Antibody Fv variants against a bacterial DUF3143 domain-containing protein

Target, the DUF3143 domain-containing protein: MAALPPESTPLNQHSLPALEAWLQQLGAVRMDDTPCQWMLERSEWRALLLLEREDLKVIWHPGSLEAMVQCSLPYGLSRADVEAAIQAGP

Starting Fv, numbered sequentially along each chain: VH: QVQLQQSGPRLVRPSQTLSLTCAISGDSVSNSFRDWNWIRQSPSRGLEWLGYTFYFSKWHNDYAVSVKSRITVNPDTSRNQFTLQLNSVTPEDTALYYCARSSLILIFSYWGQGTLVTVSS VL: QSALTQPASVSGSPGQSITISCTGTSSNIGGNDFVSWYQQHPDKAPKVLLYYVNYRASGVSSRFSGSKSGNTASLTISGLQAEDQADYHCSSITSNNQWVFGGGTKLTVL

Folding the sequences together gives this model.
């Protein structure tokens, strides 16, 4: 498992292995049929995480809601801020 | 290796219920990261998504507006399969029916072999 | 009537590049990036090529690429090969979470 930079470090200063290690620490699981796609489950929602070129795209699919909620989190944000945004849910 | 195997009748009379089954191997119908879909294809309408079921804390469904009043998609965890029931069919429901797995509504990555269902008297 | 408009047919010669368009509205193609492309050979189920506009599914050749501008998405196939002869379908999701497909494009390789 790659060593992670301090959590105040912007995501664009993480290597790809570090980003992937961080997603694994969050409990996300890489999809077997789409290489840039990660899945994260919490008690009240499921989320799709896409590692895009300049952003981490988050798509929340709450089990009881009809509409997906999504946002793009620029890699210039700190890992701590991105993690907080993901964990807060839709 | 994920594989979807369809079964069901190929001829249905108008006003009756169309029922199809999709058996899953290499995955679980209760996998919370997957949605289990029915899609049909006809020359006049092309590909048409009909609806899905998925498990997240409990079972959920969503359906295409065009068929919402007539459709039910049900899981069967004991047989690791899911079914389509489409009530009150008309000849306009004649189509090639597919089951398909998707990941949180993003893509349909695995498809069954297809079942051509004809609705006629 | 398909919610997404594709040309009925496109043709090209081996080695050339072709582009297939998929035009929708602000409520689908223009409103999100959930655009996918499927290849379908005769008597076969569709096979996903691209998702999220331009990401390739596992095992898909880099000859397939995608783009989107406004309400129109595009699939580009470079270095055409005979096995690329097939039907191609685009898909998107609407603002009310309905999957929609284009009418399909038949690609002929001459």
């Amino acid at each position: 498992m790659a060593a992670l930079p301090p959590e105040s470090t912007p995501l664009n200063q993480h290597s790809l292995p570090a980003l992937e290690a961080w997603l694994q620490q969050l409990g996300a699981v890489r999809m077997d049929d789409t290489p840039c796609q990660w899945m994260l489950e919490r008690s009240e929602w499921r989320a799709l995480l896409l590692l895009e070129r300049e952003d981490l795209k988050v798509i929340w699919h709450p089990g009881s809601l009809e509409a997906m909620v999504q946002c793009s989190l620029p890699y210039g944000l700190s890992r701590a801020d991105v993690e907080a945004a993901i964990q807060a849910g839709p | 290796q994920v594989q979807l195997q369809q079964s069901g009748p190929r001829l249905v009379r108008p006003s009756q219920t169309l029922s199809l089954t999709c058996a899953i191997s290499g995955d679980s119908v209760s996998n919370s990261f997957r949605d289990w879909n029915w899609i049909r294809q006809s020359p006049s309408r092309g590909l048409e998504w009909l609806g899905y079921t998925f498990y997240f804390s409990k079972w959920h469904n969503d359906y295409a507006v065009s068929v919402k009043s007539r459709i039910t998609v049900n899981p069967d965890t004991s047989r690791n399969q899911f079914t389509l029931q489409l009530n009150s069919v008309t000849p306009e429901d004649t189509a090639l029916y597919y089951c398909a797995r998707s990941s949180l509504i993003l893509i349909f990555s695995y498809w069954g072999q297809g079942t051509l269902v004809t609705v006629s008297s | 009537q398909s919610a997404l408009t594709q040309p009925a047919s496109v043709s090209g010669s081996p080695g050339q590049s072709i582009t297939i368009s998929c035009t929708g509205t602000s409520s689908n193609i223009g409103g999100n990036d959930f655009v996918s492309w499927y290849q379908q050979h005769p008597d076969k189920a569709p096979k996903v090529l691209l998702y999220y506009v331009n990401y390739r599914a596992s095992g898909v050749s880099s000859r397939f690429s995608g783009s989107k501008s406004g309400n129109t998405a595009s699939l580009t196939i470079s270095g055409l090969q005979a096995e690329d002869q097939a039907d191609y379908h685009c898909s998107s999701i609407t603002s009310n979470n309905q999957w929609v497909f284009g009418g399909g494009t038949k690609l002929t390789v001459l």

All structures and outcomes here come from computed predictions of the interface, and no affinity is measured.

The first mutant makes two replacements in the starting template, heavy F56→L in CDR-H2 and heavy L104→I in CDR-H3. The phenylalanine lies against target E41, E44, W45 and R46, and the leucine against target M39, R46, A47, L48 and H61. As far as predicted binding goes, the pair is beneficial, and it becomes the template. Both positions keep their partners, and heavy L56 adds target S43. Nearby, heavy S57 gains a hydrogen bond to the target S43 backbone, and heavy I105 reaches target I59. The smaller residue at 56 may let CDR-H2 settle closer, though this mutant cannot divide the credit.

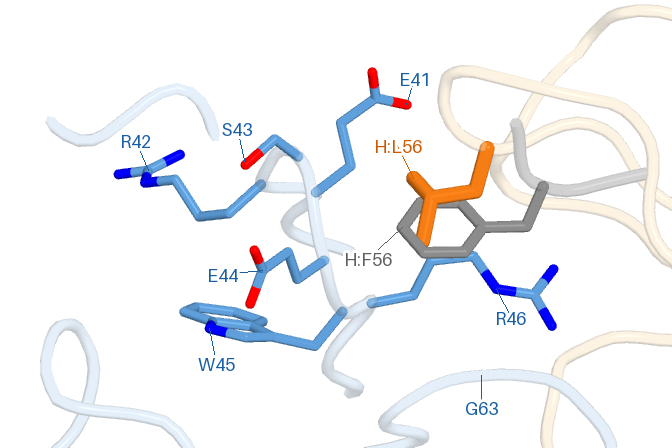
Heavy F56→L beside target E41 to R46 and G63, with the old side chain gray, the new one orange and target residues blue. Each close-up shows one of several predicted models, with close polar atoms joined by dashes; some don't hold up in repeat predictions, and the text doesn't count them.

Next come light S58→R in CDR-L2 and light I93→V in CDR-L3. The serine hydrogen-bonds to the backbone of target D33, while the isoleucine only grazes target M68. In summary, predicted binding shows no clear movement, and the template stays. Light R58 bonds to the backbone of target D32 instead, and light V93 has no lasting partner. Trading one backbone bond for another plausibly changes little.

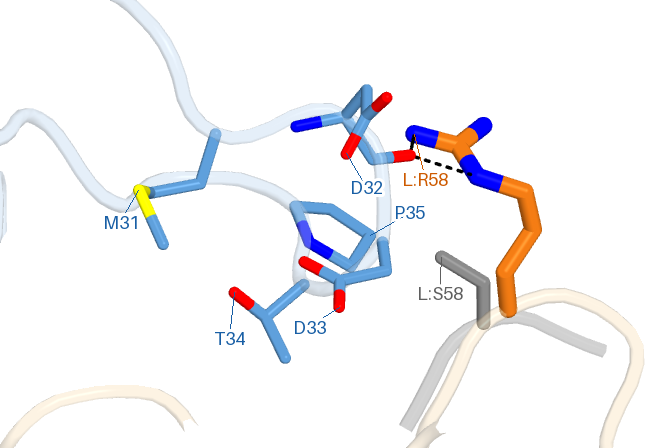
Light S58→R beside target M31, D32, D33, T34 and P35.

Heavy R34→W in CDR-H1 and heavy R101→Y in CDR-H3 replace two arginines that form salt bridges with target D32, the first also resting on target M31. Against the target, this mutant is predicted to perform on par with the template, and it is not kept. Heavy W34 brushes target R46, heavy Y101 finds no stable contact, and contacts elsewhere with target D33, T34 and E52 lapse. The bridges to this acidic loop seem to add little, perhaps because water competes well for exposed charges.

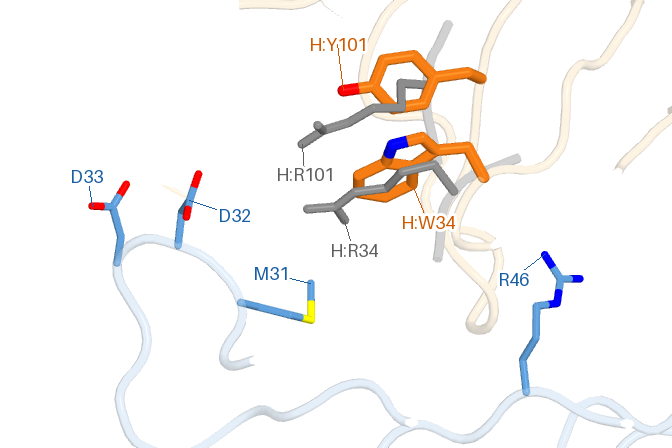
Heavy R34→W and R101→Y with target M31, D32, D33 and R46.

Heavy F54→E puts an acid in CDR-H2, where the ring lies against target R46, H61 and G63. Following this replacement, the Fv is expected to bind less tightly, so the template is unchanged. The glutamate does form a salt bridge with target R46 and a hydrogen bond to the target S64 backbone. These apparently fail to repay the lost aromatic surface and the cost of stripping water from a carboxylate.

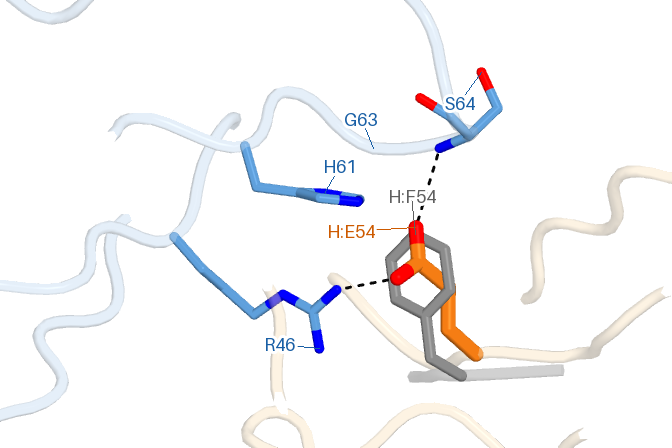
Heavy F54→E with target R46, H61, G63 and S64.

Heavy S109→E changes a CDR-H3 serine that touches and hydrogen-bonds to target D33. With this replacement in place, the modelled Fv binds more tightly, and the mutant becomes the template. Heavy E109 has no persistent target contact. The bridges from heavy R34 and R101 to target D32 disappear, as does the contact of heavy I104 with target H61. The contacts do not explain the gain, but they again suggest that holding this acidic loop is optional.

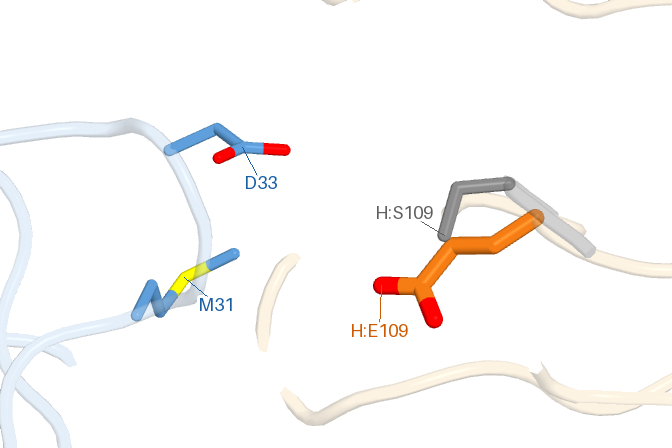
Heavy S109→E with target M31 and D33.

Heavy L56→R places a positive charge where leucine meets target E41 and S43 through R46. Against the template, it likely loses on predicted binding by a wide margin, and it is dropped. The arginine still touches target E41, W45 and R46, but its charge sits close to that of R46, and heavy S57 loses its bond to target S43. Repulsion and extra length probably both disturb the fit.

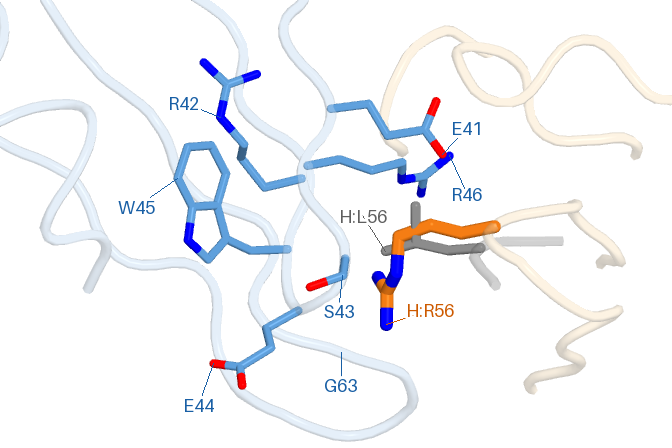
Heavy L56→R with target E41 to R46 and G63.

Heavy D35→W in CDR-H1 is paired with light Y52→N in CDR-L2. The aspartate forms a salt bridge with target R46. The tyrosine covers target L50, K57 and I59 and hydrogen-bonds to target K57 and Q70. For predicted binding, the pair is strongly detrimental, and the template stands. The complex cannot be modelled with confidence, so no new contacts can be described. Losing a hold on each chain at once may be responsible, but the shares are unknown.

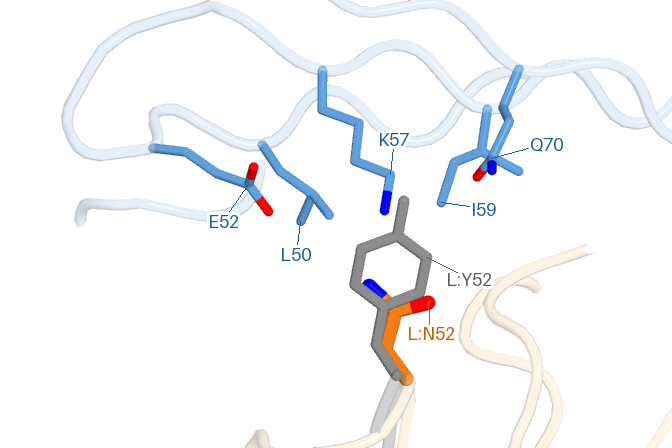
Light Y52→N with target L50, E52, K57, I59 and Q70.

Light Y52→G, on its own, removes that same side chain from target L50, K57, I59 and Q70. The direction of predicted binding is downward, and the template keeps its tyrosine. Glycine makes no sustained contact. Tyrosine likely suits these strands because its ring covers nonpolar side chains while its hydroxyl reaches polar ones.

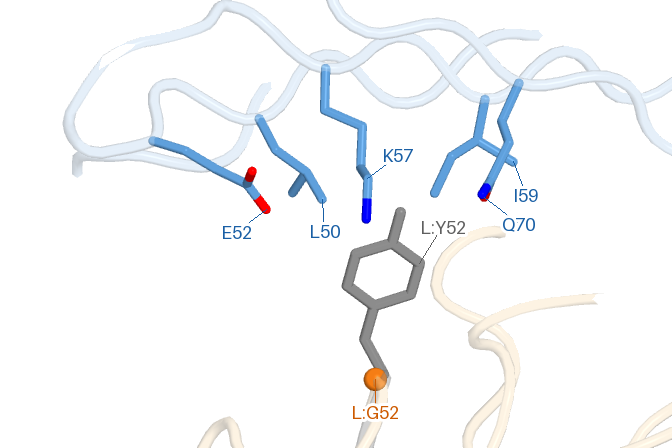
Light Y52→G with target L50, E52, K57, I59 and Q70.

Heavy I107→K alters a CDR-H3 residue with no regular partner on the target. In the prediction, this mutant performs better than the template and takes its place. The lysine only skims target M31 and D32, while heavy L106 gains contact with target M31 and light Y52 stops leaning on target K57. A positive charge near the acidic loop may help, as may a small shift of CDR-H3, but such faint contacts leave the reason uncertain.

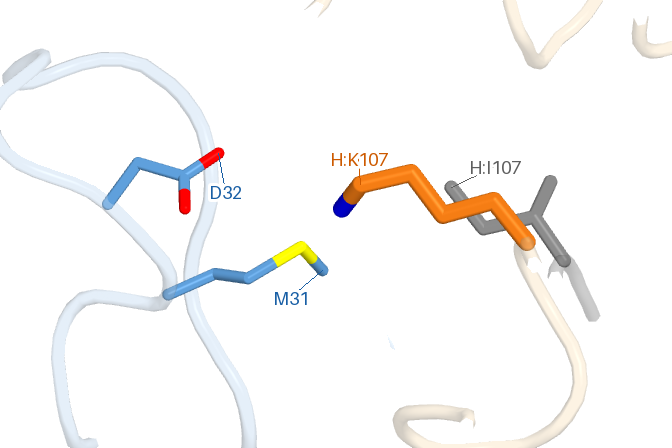
Heavy I107→K with target M31 and D32.

Heavy D35→Y and heavy L106→N replace the aspartate paired with target R46 and the leucine resting on target M31 and L48. After these replacements, the Fv is expected to bind far less tightly, and neither is kept. Heavy Y35 lies against target R46 and H61 and hydrogen-bonds to the histidine, while heavy N106 disengages. New hydrogen bonds join the heavy Y55 backbone to target R46 and light D33 to target Q70, but heavy F33 loses target L40 and heavy L56 loses target R46. The added bonds seem a poor exchange for a charge pair and a nonpolar patch.

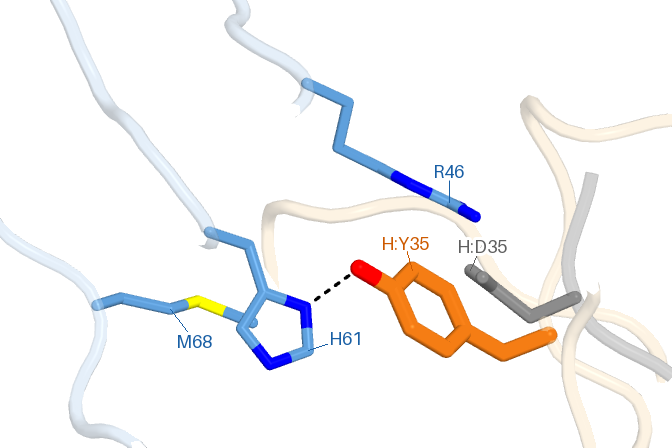
Heavy D35→Y with target R46, H61 and M68.

Heavy D35→Q changes only the aspartate that bridges to target R46. Once glutamine is in place, the modelled Fv binds more loosely, so the template is retained. A neutral hydrogen bond to target R46 takes the place of the bridge. Heavy I105 shifts from target M68 to M31 and L48, and heavy Y52 and F54 both lose target H61. Every mutant lacking this aspartate falls behind, which suggests that its charge, and perhaps its short reach, matters.

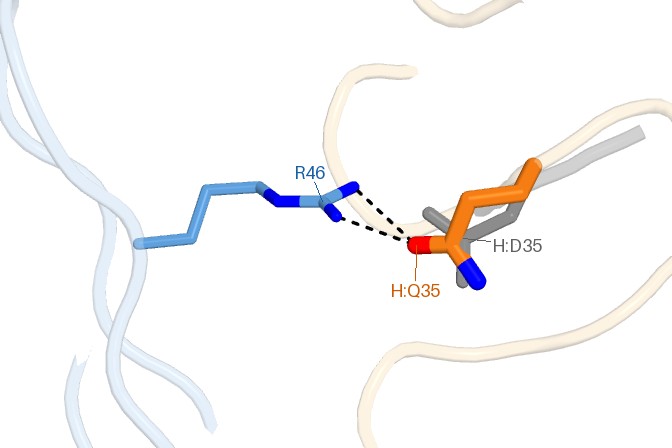
Heavy D35→Q with target R46.

Heavy L56→F restores the starting residue where leucine now contacts target S43 through R46. Against the template, it likely loses heavily on computed binding, and leucine stays. The ring spreads further, adding target E41, R42 and G63, and contacts appear elsewhere with target A47 and E52. However, heavy S57 loses its bond to target S43, and heavy L106 leaves target M31. Arginine at 56 breaks the same bond, so a compact side chain probably seats this loop best. The reversal also suggests that leucine contributes to the first mutant's gain.

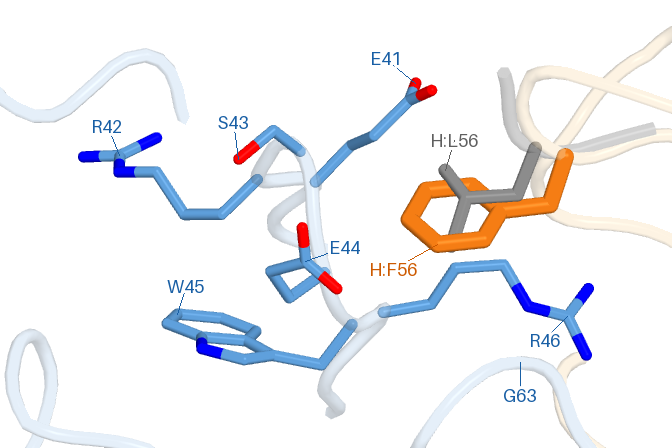
Heavy L56→F with target E41 to R46 and G63.

Heavy F33→G removes a CDR-H1 ring that spans target V29, M39, L40 and E41. Where predicted binding is concerned, the replacement is severely detrimental, and it is set aside. Glycine makes only glancing contact with target M39 and R46, while heavy L56 loses target S43 and heavy L106 loses target M31. The ring appears to be a hydrophobic anchor that also steadies the neighbouring loops.

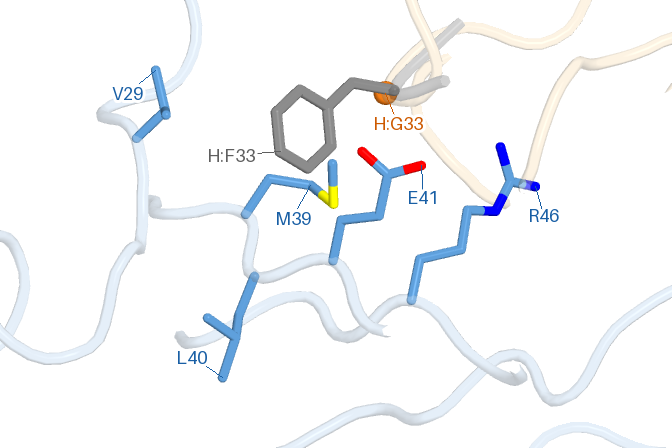
Heavy F33→G with target V29, M39, L40, E41 and R46.

Heavy S32→T adds a methyl group to a CDR-H1 serine that hydrogen-bonds to target E41 and, through its backbone, to target R46. In short, predicted binding is about level, and the template stays. Threonine keeps both bonds and also rests against target E41. The shared hydroxyl and backbone probably do the useful work.

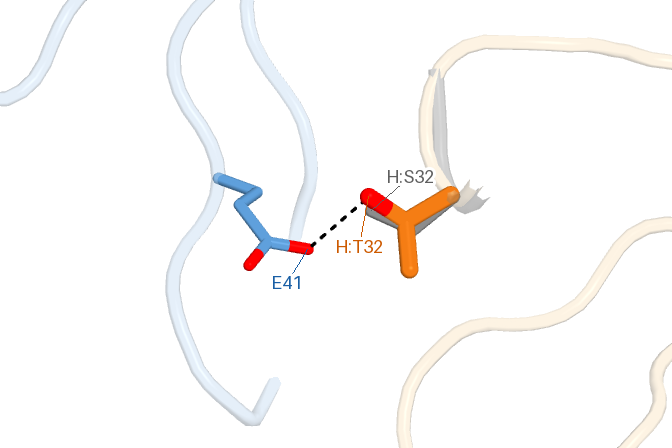
Heavy S32→T with target E41.

Light S95→D introduces a charge in CDR-L3, where serine only just reaches target A67. The mutant is computed to perform on par with the template and is not carried forward. Aspartate has the same marginal contact, so its charge likely remains in water at the rim of the interface.

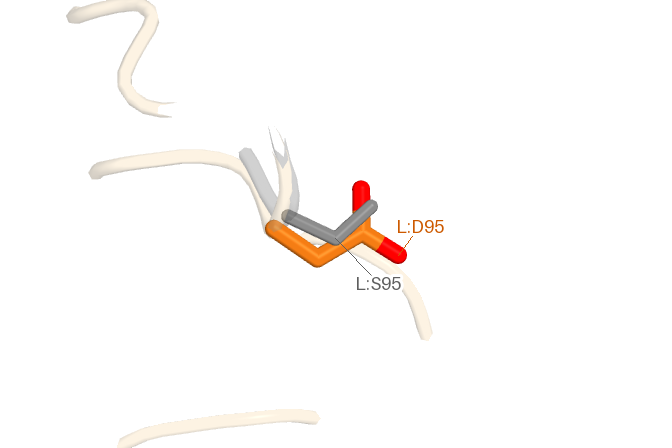
Light S95→D, with no target residue near enough to be drawn.

Heavy F33→Y adds a hydroxyl to the ring lying over target V29, M39, L40 and E41. Following this replacement, the Fv is expected to bind about as tightly as the template, which is kept. Tyrosine contacts the same residues, consistent with the six-membered ring being what this patch needs.

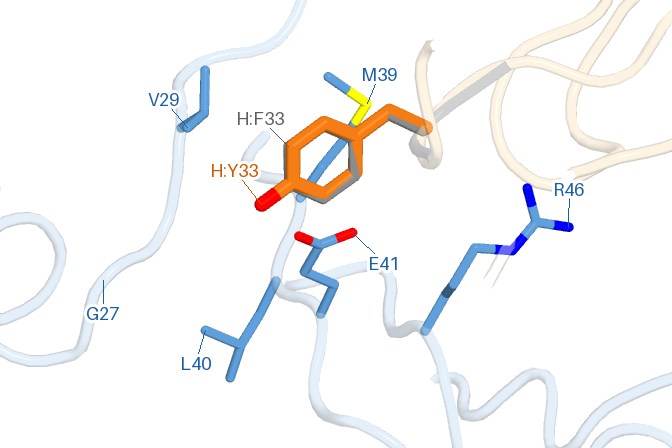
Heavy F33→Y with target G27, V29, M39, L40, E41 and R46.

Heavy F33→W enlarges that ring on target V29, M39, L40 and E41, while heavy Y52→F in CDR-H2 removes a hydroxyl bonded to target H61. With both in place, the Fv is predicted to bind more loosely, and the template stands. Tryptophan gains a hydrogen bond to target E41 but loses L40, and heavy F52 scarcely meets target H61. Light D33 gains a bond to target Q70, while heavy L106 loses target M31. Either the bulkier ring or the missing hydroxyl could account for the decline.

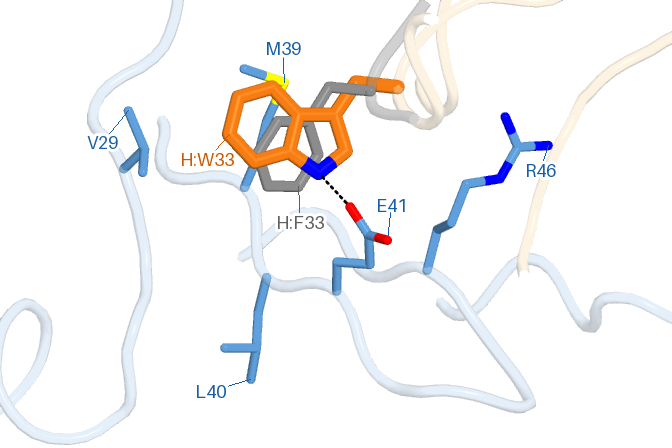
Heavy F33→W with target V29, M39, L40, E41 and R46.

Heavy S57→M and heavy L106→M replace the serine bonded to the target S43 backbone and the leucine touching target M31 and L48. Against the template, the pair likely ties on predicted binding, and it is not adopted. Heavy M57 rests on target S43, and heavy M106 keeps only target L48. Heavy Y52 loses its bond to target H61, and heavy L56 loses target S43 and E44. New packing may offset these losses, and the tie suggests that the heavy S57 bond alone cannot explain the results at position 56.

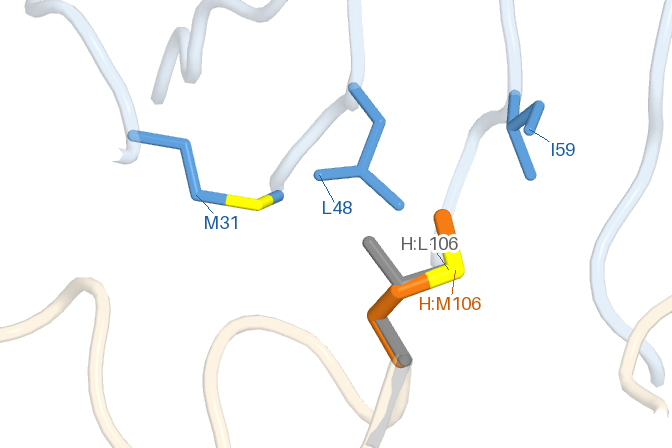
Heavy L106→M with target M31, L48 and I59.

The best design overall carries heavy F56→L, L104→I, I107→K and S109→E. Its predicted binding is far better than that of the start, and its interface is modelled with confidence.

Final Fv: VH: QVQLQQSGPRLVRPSQTLSLTCAISGDSVSNSFRDWNWIRQSPSRGLEWLGYTFYLSKWHNDYAVSVKSRITVNPDTSRNQFTLQLNSVTPEDTALYYCARSSIILKFEYWGQGTLVTVSS VL: QSALTQPASVSGSPGQSITISCTGTSSNIGGNDFVSWYQQHPDKAPKVLLYYVNYRASGVSSRFSGSKSGNTASLTISGLQAEDQADYHCSSITSNNQWVFGGGTKLTVL

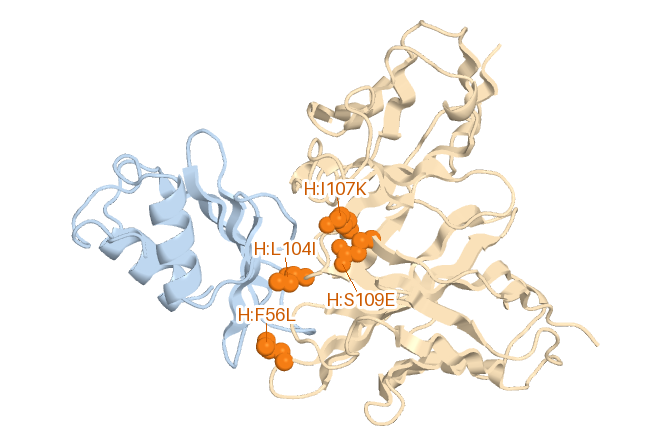
The whole final complex, with the target pale blue, the Fv pale orange and side chains that differ from the start as orange spheres.

The predictions favor a binder built around target R46 and the nonpolar strand surface beside it. They prefer aspartate at heavy 35 to pair with that arginine, phenylalanine at heavy 54 to lie against it, and a compact leucine at heavy 56. Heavy 33 does best with phenylalanine or tyrosine over target V29, M39 and L40, and light 52 with tyrosine over target L50 and I59. Serine or threonine serves at heavy 32. Lysine at heavy 107 and glutamate at heavy 109 are also favored, although neither makes a firm target contact.

The predictions disfavor arginine or phenylalanine at heavy 56, an uncharged residue at heavy 35, glutamate at heavy 54, and glycine in place of the rings at heavy 33 or light 52. Salt bridges to target D32 appear dispensable, and extra contacts elsewhere bring no predicted benefit when they come at the expense of the central fit.